# Designing a nanobody against RaiA

The target is the ribosome-associated translation inhibitor RaiA from Catellatospora, or possibly one domain of it. The binding site consists of a beta strand, its flanking loops and a neighbouring helix.

Target sequence: MTSPVLADHPVQVRTYGRVPAELISYAARKVEVVLRHAPAPVLLVRIKLSHDRGAAPSEACVRVDVDVNGADVHVRAAAPTLIEAVDLMQRRLRARVQRVHRR

Starting nanobody: QVQLVESGGGPVEAGGSLRLSCAASGRTSSSINLAWFRQAPGKEREFLSVLRWSSGLTSIADSVKGRFTMSRDPAKITVYLQMNGLKPEDTAVYYCAAVVLPGGILVLNEDGYSDWGQGTQVTVSS

Co-folded model of the target and the binder:
């Protein structure tokens, strides 16, 4: 298994605009790093990637929805490139996931 | 590059069944994800199902869940779409698509797929 935190629940990805496979993999990996330390089982991961290269300046957006044992976590990030948007998303996701188990 | 060849389309009466096949060759791997899409006249291409080859895990669109199932041939890189209870609105060109990604990722819309077949026509008469 290459993604053990999600062994029975695949990462579902939707893209808007052309997104190279390596960037899809990059986003999934960055999410997995955070979710490896989730306080409860992760039941679903959805990632939406978009990159509007027609805009000036171009804008990339990443949205992540995670179900942590019935608790919904939603994160959005935008940046000039997909890599930057994914890195920002990861920081925001980490912060949100940490709060799920906090009482 | 992955080469994809669809087959099994044709005319069918409403309520009938068809099984579509998609054979993959070329630069394949166990990390291949194979998906079915369809495009009806005047409409955008619609995701139907995806199979992760390494695990056999599938995801099926809600619009066809319960009527369509996806499976794989254990002997060769070939996937099937079993379509039951066919309706006139299922009339479309059906496409197979592929992308090679790490296991555990399922791509649910057309923009993430790099290789496409020629399509096979399914026509459901009332």
């Amino acid at each position: 298994m290459t993604s053990p935190v999600l062994a029975d629940h695949p990462v579902q990805v939707r893209t808007y605009g052309r997104v190279p496979a390596e960037l899809i993999s990059y986003a999934a990996r960055k999410v997995e790093v955070v979710l490896r330390h989730a306080p409860a089982p992760v039941l679903l991961v959805r990632i939406k990637l978009s990159h509007d290269r027609g805009a000036a300046p171009s804008e990339a957006c990443v949205r992540v929805d995670v179900d942590v044992n019935g608790a919904d976590v939603h994160v959005r990030a935008a940046a000039p490139t997909l890599i930057e948007a994914v890195d920002l998303m990861q920081r925001r996701l980490r912060a949100r996931v940490q709060r799920v188990h906090r009482r | 590059q992955v080469q994809l060849v669809e087959s099994g389309g044709g005319p069918v009466e409403a309520g009938g069944s068809l099984r579509l096949s998609c054979a993959a060759s070329g630069r394949t791997s166990s990390s291949i994800n194979l998906a079915w899409f369809r495009q009806a006249p005047g409409k955008e291409r619609e995701f139907l199902s995806v199979l992760r080859w390494s695990s056999g895990l599938t995801s099926i669109a809600d619009s066809v869940k319960g009527r369509f199932t996806m499976s794989r041939d254990p002997a060769k890189i070939t996937v099937y779409l079993q379509m039951n209870g066919l309706k006139p609105e299922d009339t479309a060109v059906y496409y197979c698509a592929a992308v090679v990604l790490p296991g555990g990722i399922l791509v649910l819309n057309e923009d993430g797929y790099s290789d496409w077949g020629q399509g096979t026509q399914v026509t459901v008469s009332s």

Residues are numbered sequentially along each chain, without an antibody numbering scheme. All structures and binding effects here come from computation, not experiment.

The nanobody's CDR3 loop initially lies along the target strand, where binder residues Gly104, Leu106 and Leu108 form backbone hydrogen bonds with target Val11 and Val13. Each candidate is made from, and compared with, the parent sequence, meaning the best design so far.

## 1. What does Pro102Thr do in CDR3?

This substitution is predicted to boost binding greatly. Proline only rests against Ser25 of the target helix, whereas threonine hydrogen-bonds to it through both backbone and side chain. Proline lacks a backbone NH, so supplying that donor is a likely source of the gain. Binder Ile105 also picks up target Ile24. Thr102 enters the parent sequence.

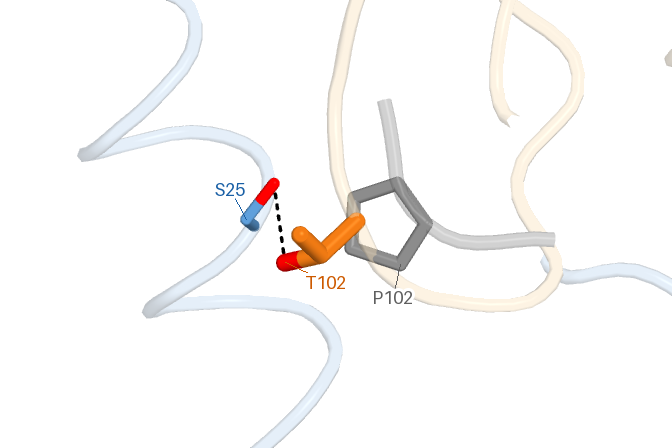
Pro102Thr beside target Ser25, with the old side chain gray, the new one orange and target residues blue. The close-ups each come from a single predicted structure, whose polar contacts are dashed; the discussion ignores those that don't recur across predictions.

## 2. How does Gly104Asn affect binding?

Predicted binding is improved. Asparagine keeps glycine's backbone pairing with target Val11, while adding contact with target Pro10 and a hydrogen bond to the backbone of target Leu6. Having a side chain here probably helps secure this end of CDR3. Asn104 is carried forward.

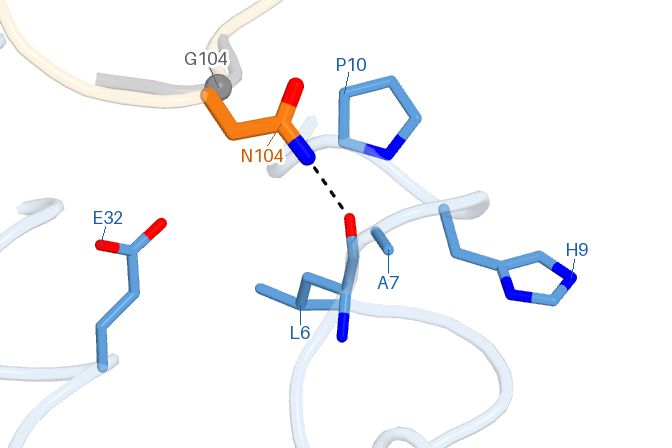
Gly104Asn with target Leu6, Ala7, His9, Pro10 and Glu32.

## 3. What happens with Leu57Ser in CDR2?

Predicted binding is essentially unchanged. Leucine lies against target Asp8 and Pro10, while the smaller, polar serine only grazes Pro10. That packing appears to contribute little, and the parent sequence stays as it is.

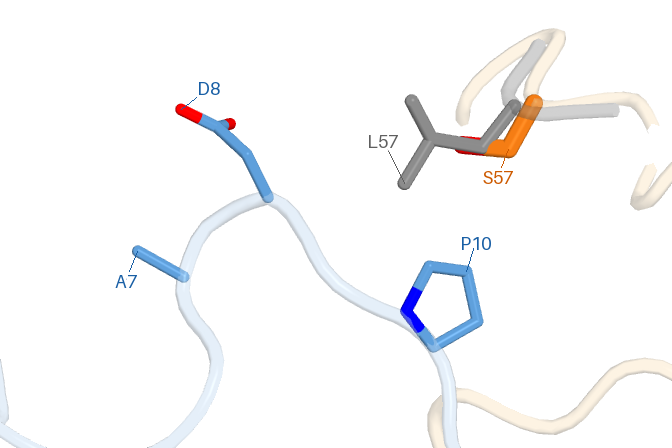
Leu57Ser near target Ala7, Asp8 and Pro10.

## 4. What is the effect of Ser114Asp?

The candidate is about as likely to bind as the parent sequence, by the model. This CDR3 serine has no lasting contact with the target, and aspartate merely brushes target Ala21, which offers its charge no partner. The substitution is not kept.

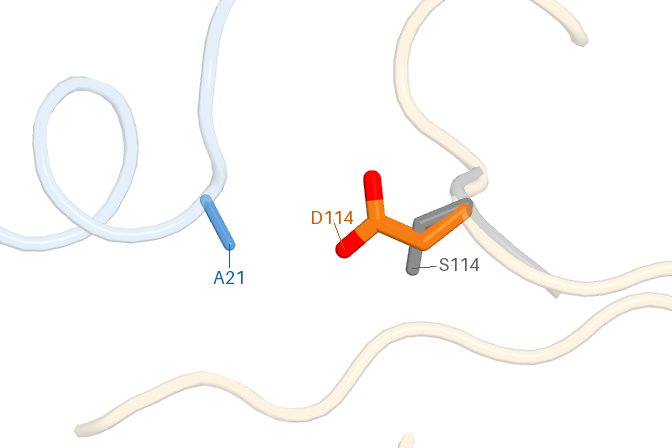
Ser114Asp near target Ala21.

## 5. How does Leu101Val fare?

It makes no real difference to predicted binding. Valine is shorter but still meets Ala21 and Ile24 on the target helix, so either nonpolar side chain seems adequate for this CDR3 position. Leu101 stays.

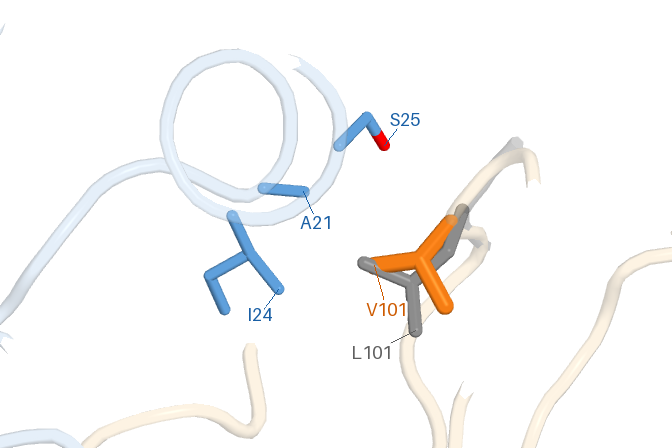
Leu101Val beside target Ala21, Ile24 and Ser25.

## 6. What does Thr28Val/Arg52Asn/Leu57Ser do?

Predicted binding is stronger. Neither position 28 in CDR1 nor position 52 in CDR2 touches the target consistently, before or after. Ser57 keeps contact with target Pro10 but gives up Asp8, and binder Val107 now meets target Ile24.

These contacts do not clearly explain the gain. Leu57Ser alone was neutral, which points to the other substitutions or to the combination. All three join the parent sequence.

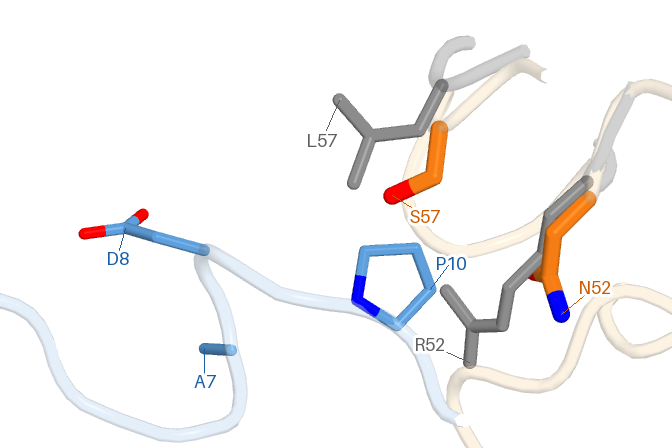
Leu57Ser and Arg52Asn, shown with target Ala7, Asp8 and Pro10.

## 7. What follows from Asn104Ser/Ile105Thr/Leu108Ala?

This combination is predicted to diminish binding sharply. In the parent sequence, Asn104 pairs with target Val11, touches Pro10 and now hydrogen-bonds to the backbone of Ala7; serine holds none of these. Thr105 loses target Ile24. Ala108 preserves the backbone pairing with target Val13 but cannot cover Gln12 and Arg14.

Shrinking these CDR3 side chains probably loosens the fit against both strand and helix, although their separate effects are unknown. The candidate is dropped.

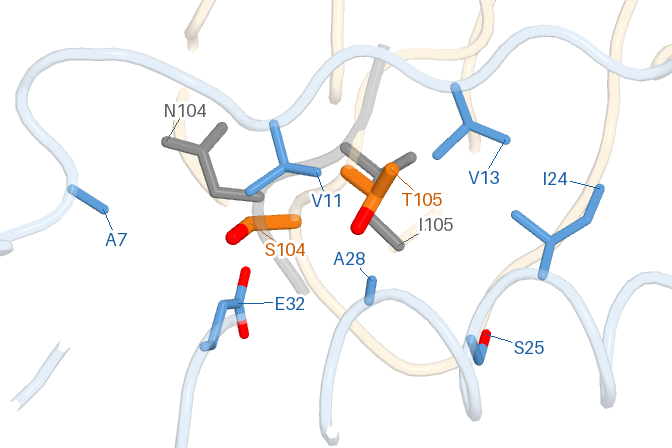
Ile105Thr and Asn104Ser with target Ala7, Val11, Val13, Ile24 and Ala28.

## 8. How does Val99Ala/Thr102Pro/Ile105Val compare?

By the model, this candidate is far less likely to bind. Ala99 loses a faint contact with target Ala21, and Pro102 gives up the backbone hydrogen bond to target Ser25. Where Ile105 spans target Val13, Ile24 and Ala28, valine reaches only Val13.

Restoring proline reverses an earlier large gain and is a likely contributor, but poorer filling between strand and helix may matter too. None of the substitutions is kept.

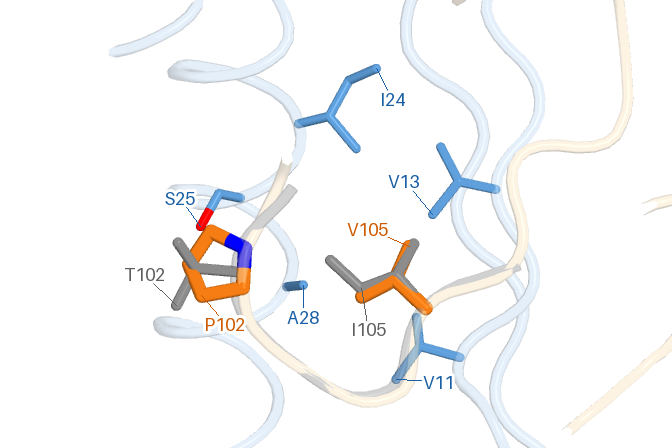
Ile105Val and Thr102Pro with target Val13, Ile24, Ser25 and Ala28.

## 9. What does Leu101Val do in the current parent sequence?

Predicted binding is again about the same. This time valine retains target Ile24 but loses Ala21, suggesting that the Ala21 contact is dispensable. Leucine remains.

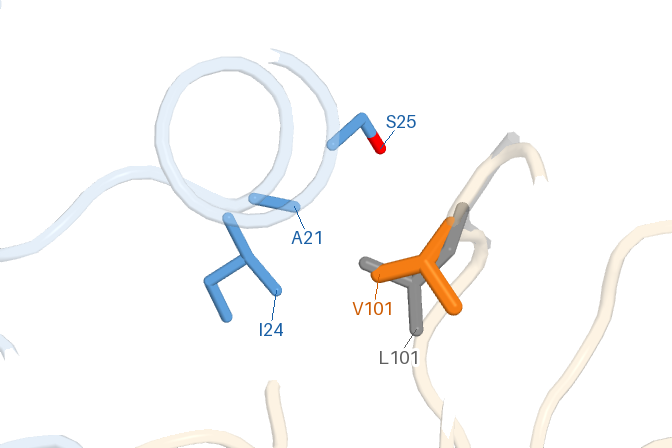
Leu101Val next to target Ala21, Ile24 and Ser25.

## 10. What comes of Val99Ile/Val100Leu/Val107Ile?

Together they leave predicted binding roughly unchanged. Ile99 sits more firmly against target Ala21, Leu100 skims it just as valine does, and Ile107 adds target Val13 to its contact with Ile24. Meanwhile, binder Leu101 loses Ala21. The extra nonpolar bulk in CDR3 seems to bring no net benefit and is not adopted.

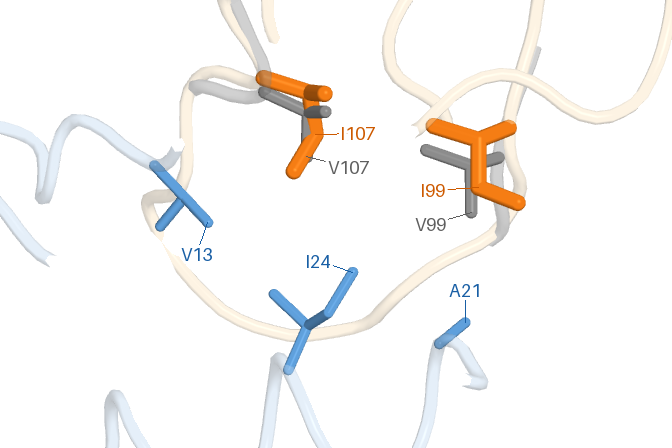
Val107Ile and Val99Ile with target Val13, Ala21 and Ile24.

## 11. How does Thr102Ser/Leu108Pro/Asn109Ser affect binding?

Predicted binding is reduced. Ser102 keeps the backbone hydrogen bond to target Ser25, and Ser109 keeps asparagine's contacts with target Arg14 and Thr15. Pro108 still touches Arg14 and gains a hydrogen bond to it, but loses the packing on target Gln12 and the backbone pairing with Val13.

Proline, with no NH to offer the strand, is the likeliest cause, though it is not tested alone. The parent sequence stands.

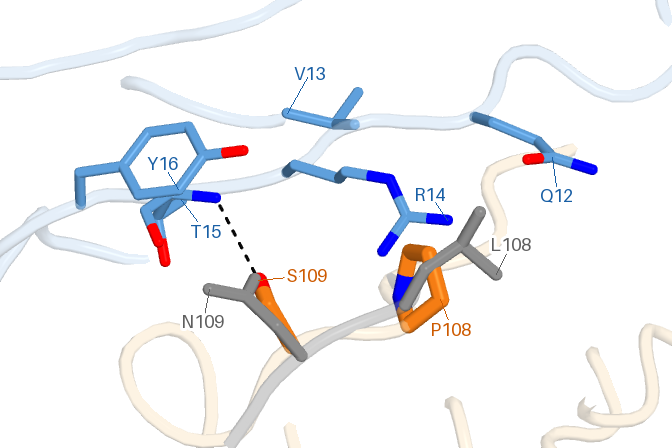
Asn109Ser and Leu108Pro along target Gln12, Val13, Arg14 and Thr15.

## 12. What is the result of Ser57Ile/Val99Met/Asp111Ile?

Predicted binding is weaker. Ile57 adds contact with target Asp8, and Met99 settles against target Ala21 and Ile24. In CDR3, Asp111 hydrogen-bonds to target Thr15 and the backbone of Tyr16, Gly17 and Arg18; isoleucine only leans on Thr15 and Gly17.

A nonpolar side chain may suit this polar loop poorly, but the effect cannot be separated from the other substitutions. The candidate is set aside.

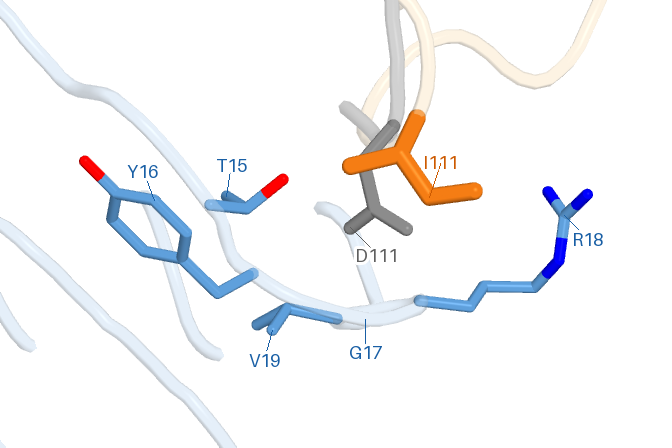
Asp111Ile beside target Thr15, Tyr16, Gly17 and Arg18.

## 13. What does Asp111Ser do on its own?

Predicted binding holds about level. Serine gives up aspartate's hydrogen bonds to the target backbone from Tyr16 to Arg18, but bonds to the side chain and backbone of Thr15. Neither the negative charge nor the full network appears necessary. Asp111 is retained.

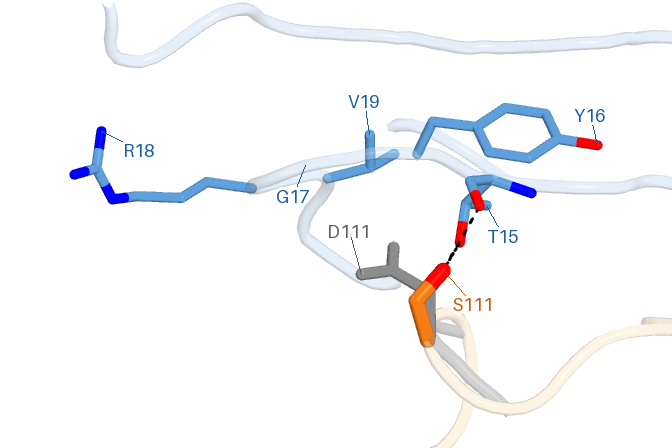
Asp111Ser with the target stretch from Thr15 to Val19.

## 14. How does Thr102Leu compare?

The model finds it about equally likely to bind. Leucine has no hydroxyl, yet keeps the backbone hydrogen bond to target Ser25, supporting the idea that the backbone matters most here. Thr102 stays.

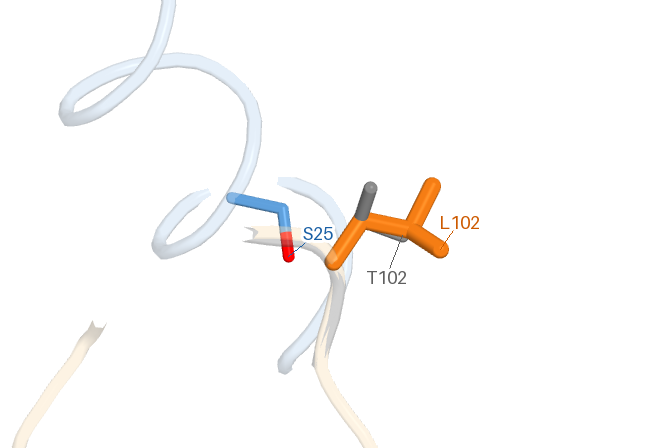
Thr102Leu beside target Ser25.

## 15. What happens with Asp111Glu?

There is little change in predicted binding. The longer glutamate keeps only a hydrogen bond to the backbone of target Gly17. As with serine, a reduced polar attachment to this loop seems sufficient. The substitution is not carried forward.

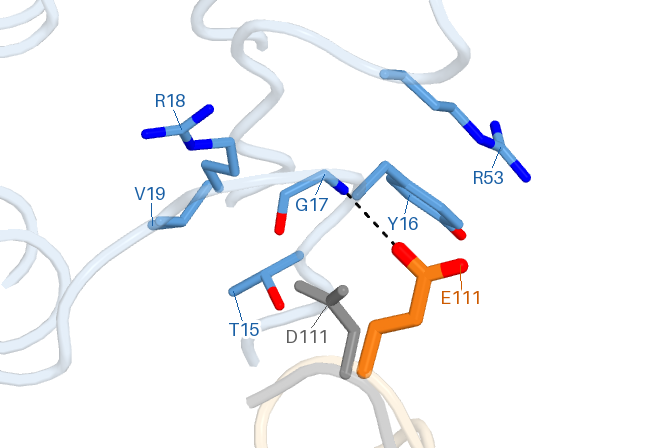
Asp111Glu with target Thr15 to Val19 and Arg53.

## 16. What is the effect of Leu101Ile?

Predicted binding is effectively unchanged. Isoleucine covers target Ala21 and Ile24 as leucine does. Elsewhere, binder Asn104 loses its hydrogen bond to target Ala7 and binder Val107 loses target Ile24, so neither contact looks essential. Leu101 is kept.

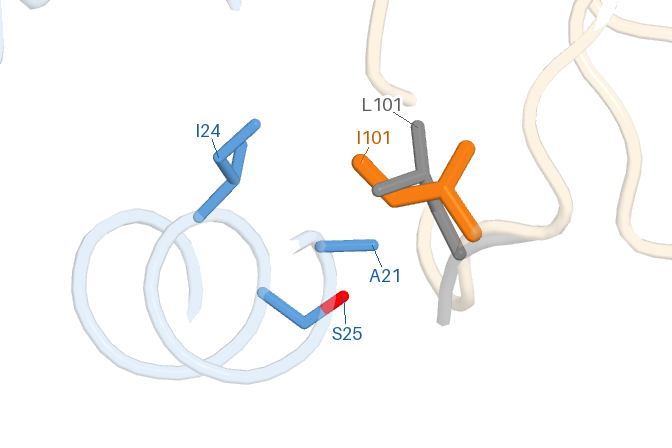
Leu101Ile against target Ala21, Ile24 and Ser25.

## 17. How does Thr102Ala fare?

Predicted binding stays much the same. Even alanine maintains the backbone hydrogen bond to target Ser25. Since threonine, leucine and alanine perform alike, the earlier gain probably comes from removing proline. The parent sequence keeps threonine.

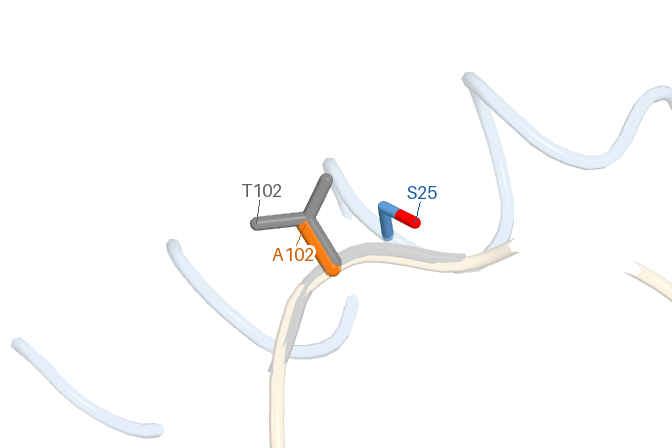
Thr102Ala beside target Ser25.

## 18. What does Gly112Pro do?

It neither boosts nor diminishes predicted binding appreciably. In CDR3, glycine's backbone hydrogen bond to target Thr15 gives way to proline packing against Thr15 and Ile24, which may compensate. Binder Asn104 and Val107 again lose target Ala7 and Ile24, respectively. Gly112 remains.

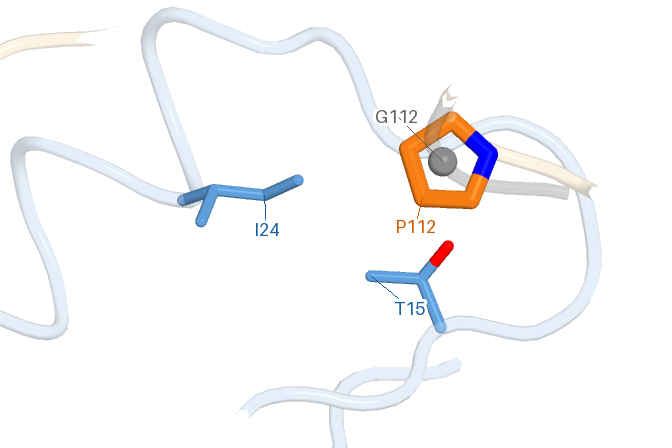
Gly112Pro with target Thr15 and Ile24.

## Which design is best overall?

Candidate 6 is best, carrying Thr28Val/Arg52Asn/Leu57Ser/Pro102Thr/Gly104Asn relative to the start. Its predicted binding is much stronger than that of the starting nanobody, and its interface is modelled with confidence.

Final nanobody: QVQLVESGGGPVEAGGSLRLSCAASGRVSSSINLAWFRQAPGKEREFLSVLNWSSGSTSIADSVKGRFTMSRDPAKITVYLQMNGLKPEDTAVYYCAAVVLTGNILVLNEDGYSDWGQGTQVTVSS

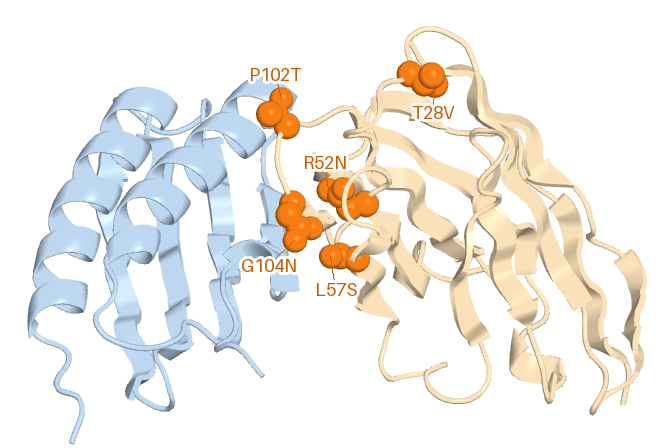
The whole final complex, with the target pale blue, the binder pale orange and side chains that differ from the start as orange spheres.

## What does this target want from a binder?

The predictions favor a CDR3 that pairs its backbone with target Val11 and Val13 through binder positions 104, 106 and 108, while presenting nonpolar side chains to the helix. Position 102 needs a backbone NH for target Ser25, with threonine, leucine and alanine all serving. At 104, asparagine is favored over glycine.

Isoleucine at 105 bridges target Val13, Ile24 and Ala28, and leucine at 108 covers target Gln12 and Arg14. Both are worth keeping, although the evidence comes only from combined substitutions. Position 101 accepts leucine, valine or isoleucine, and position 111 accepts polar aspartate, serine or glutamate. Extra bulk at 99, 100 and 107 brings no predicted gain.

The predictions argue most clearly against proline at 102 and against shrinking 104, 105 and 108 together. More tentatively, they disfavor proline at 108 and a nonpolar side chain at 111.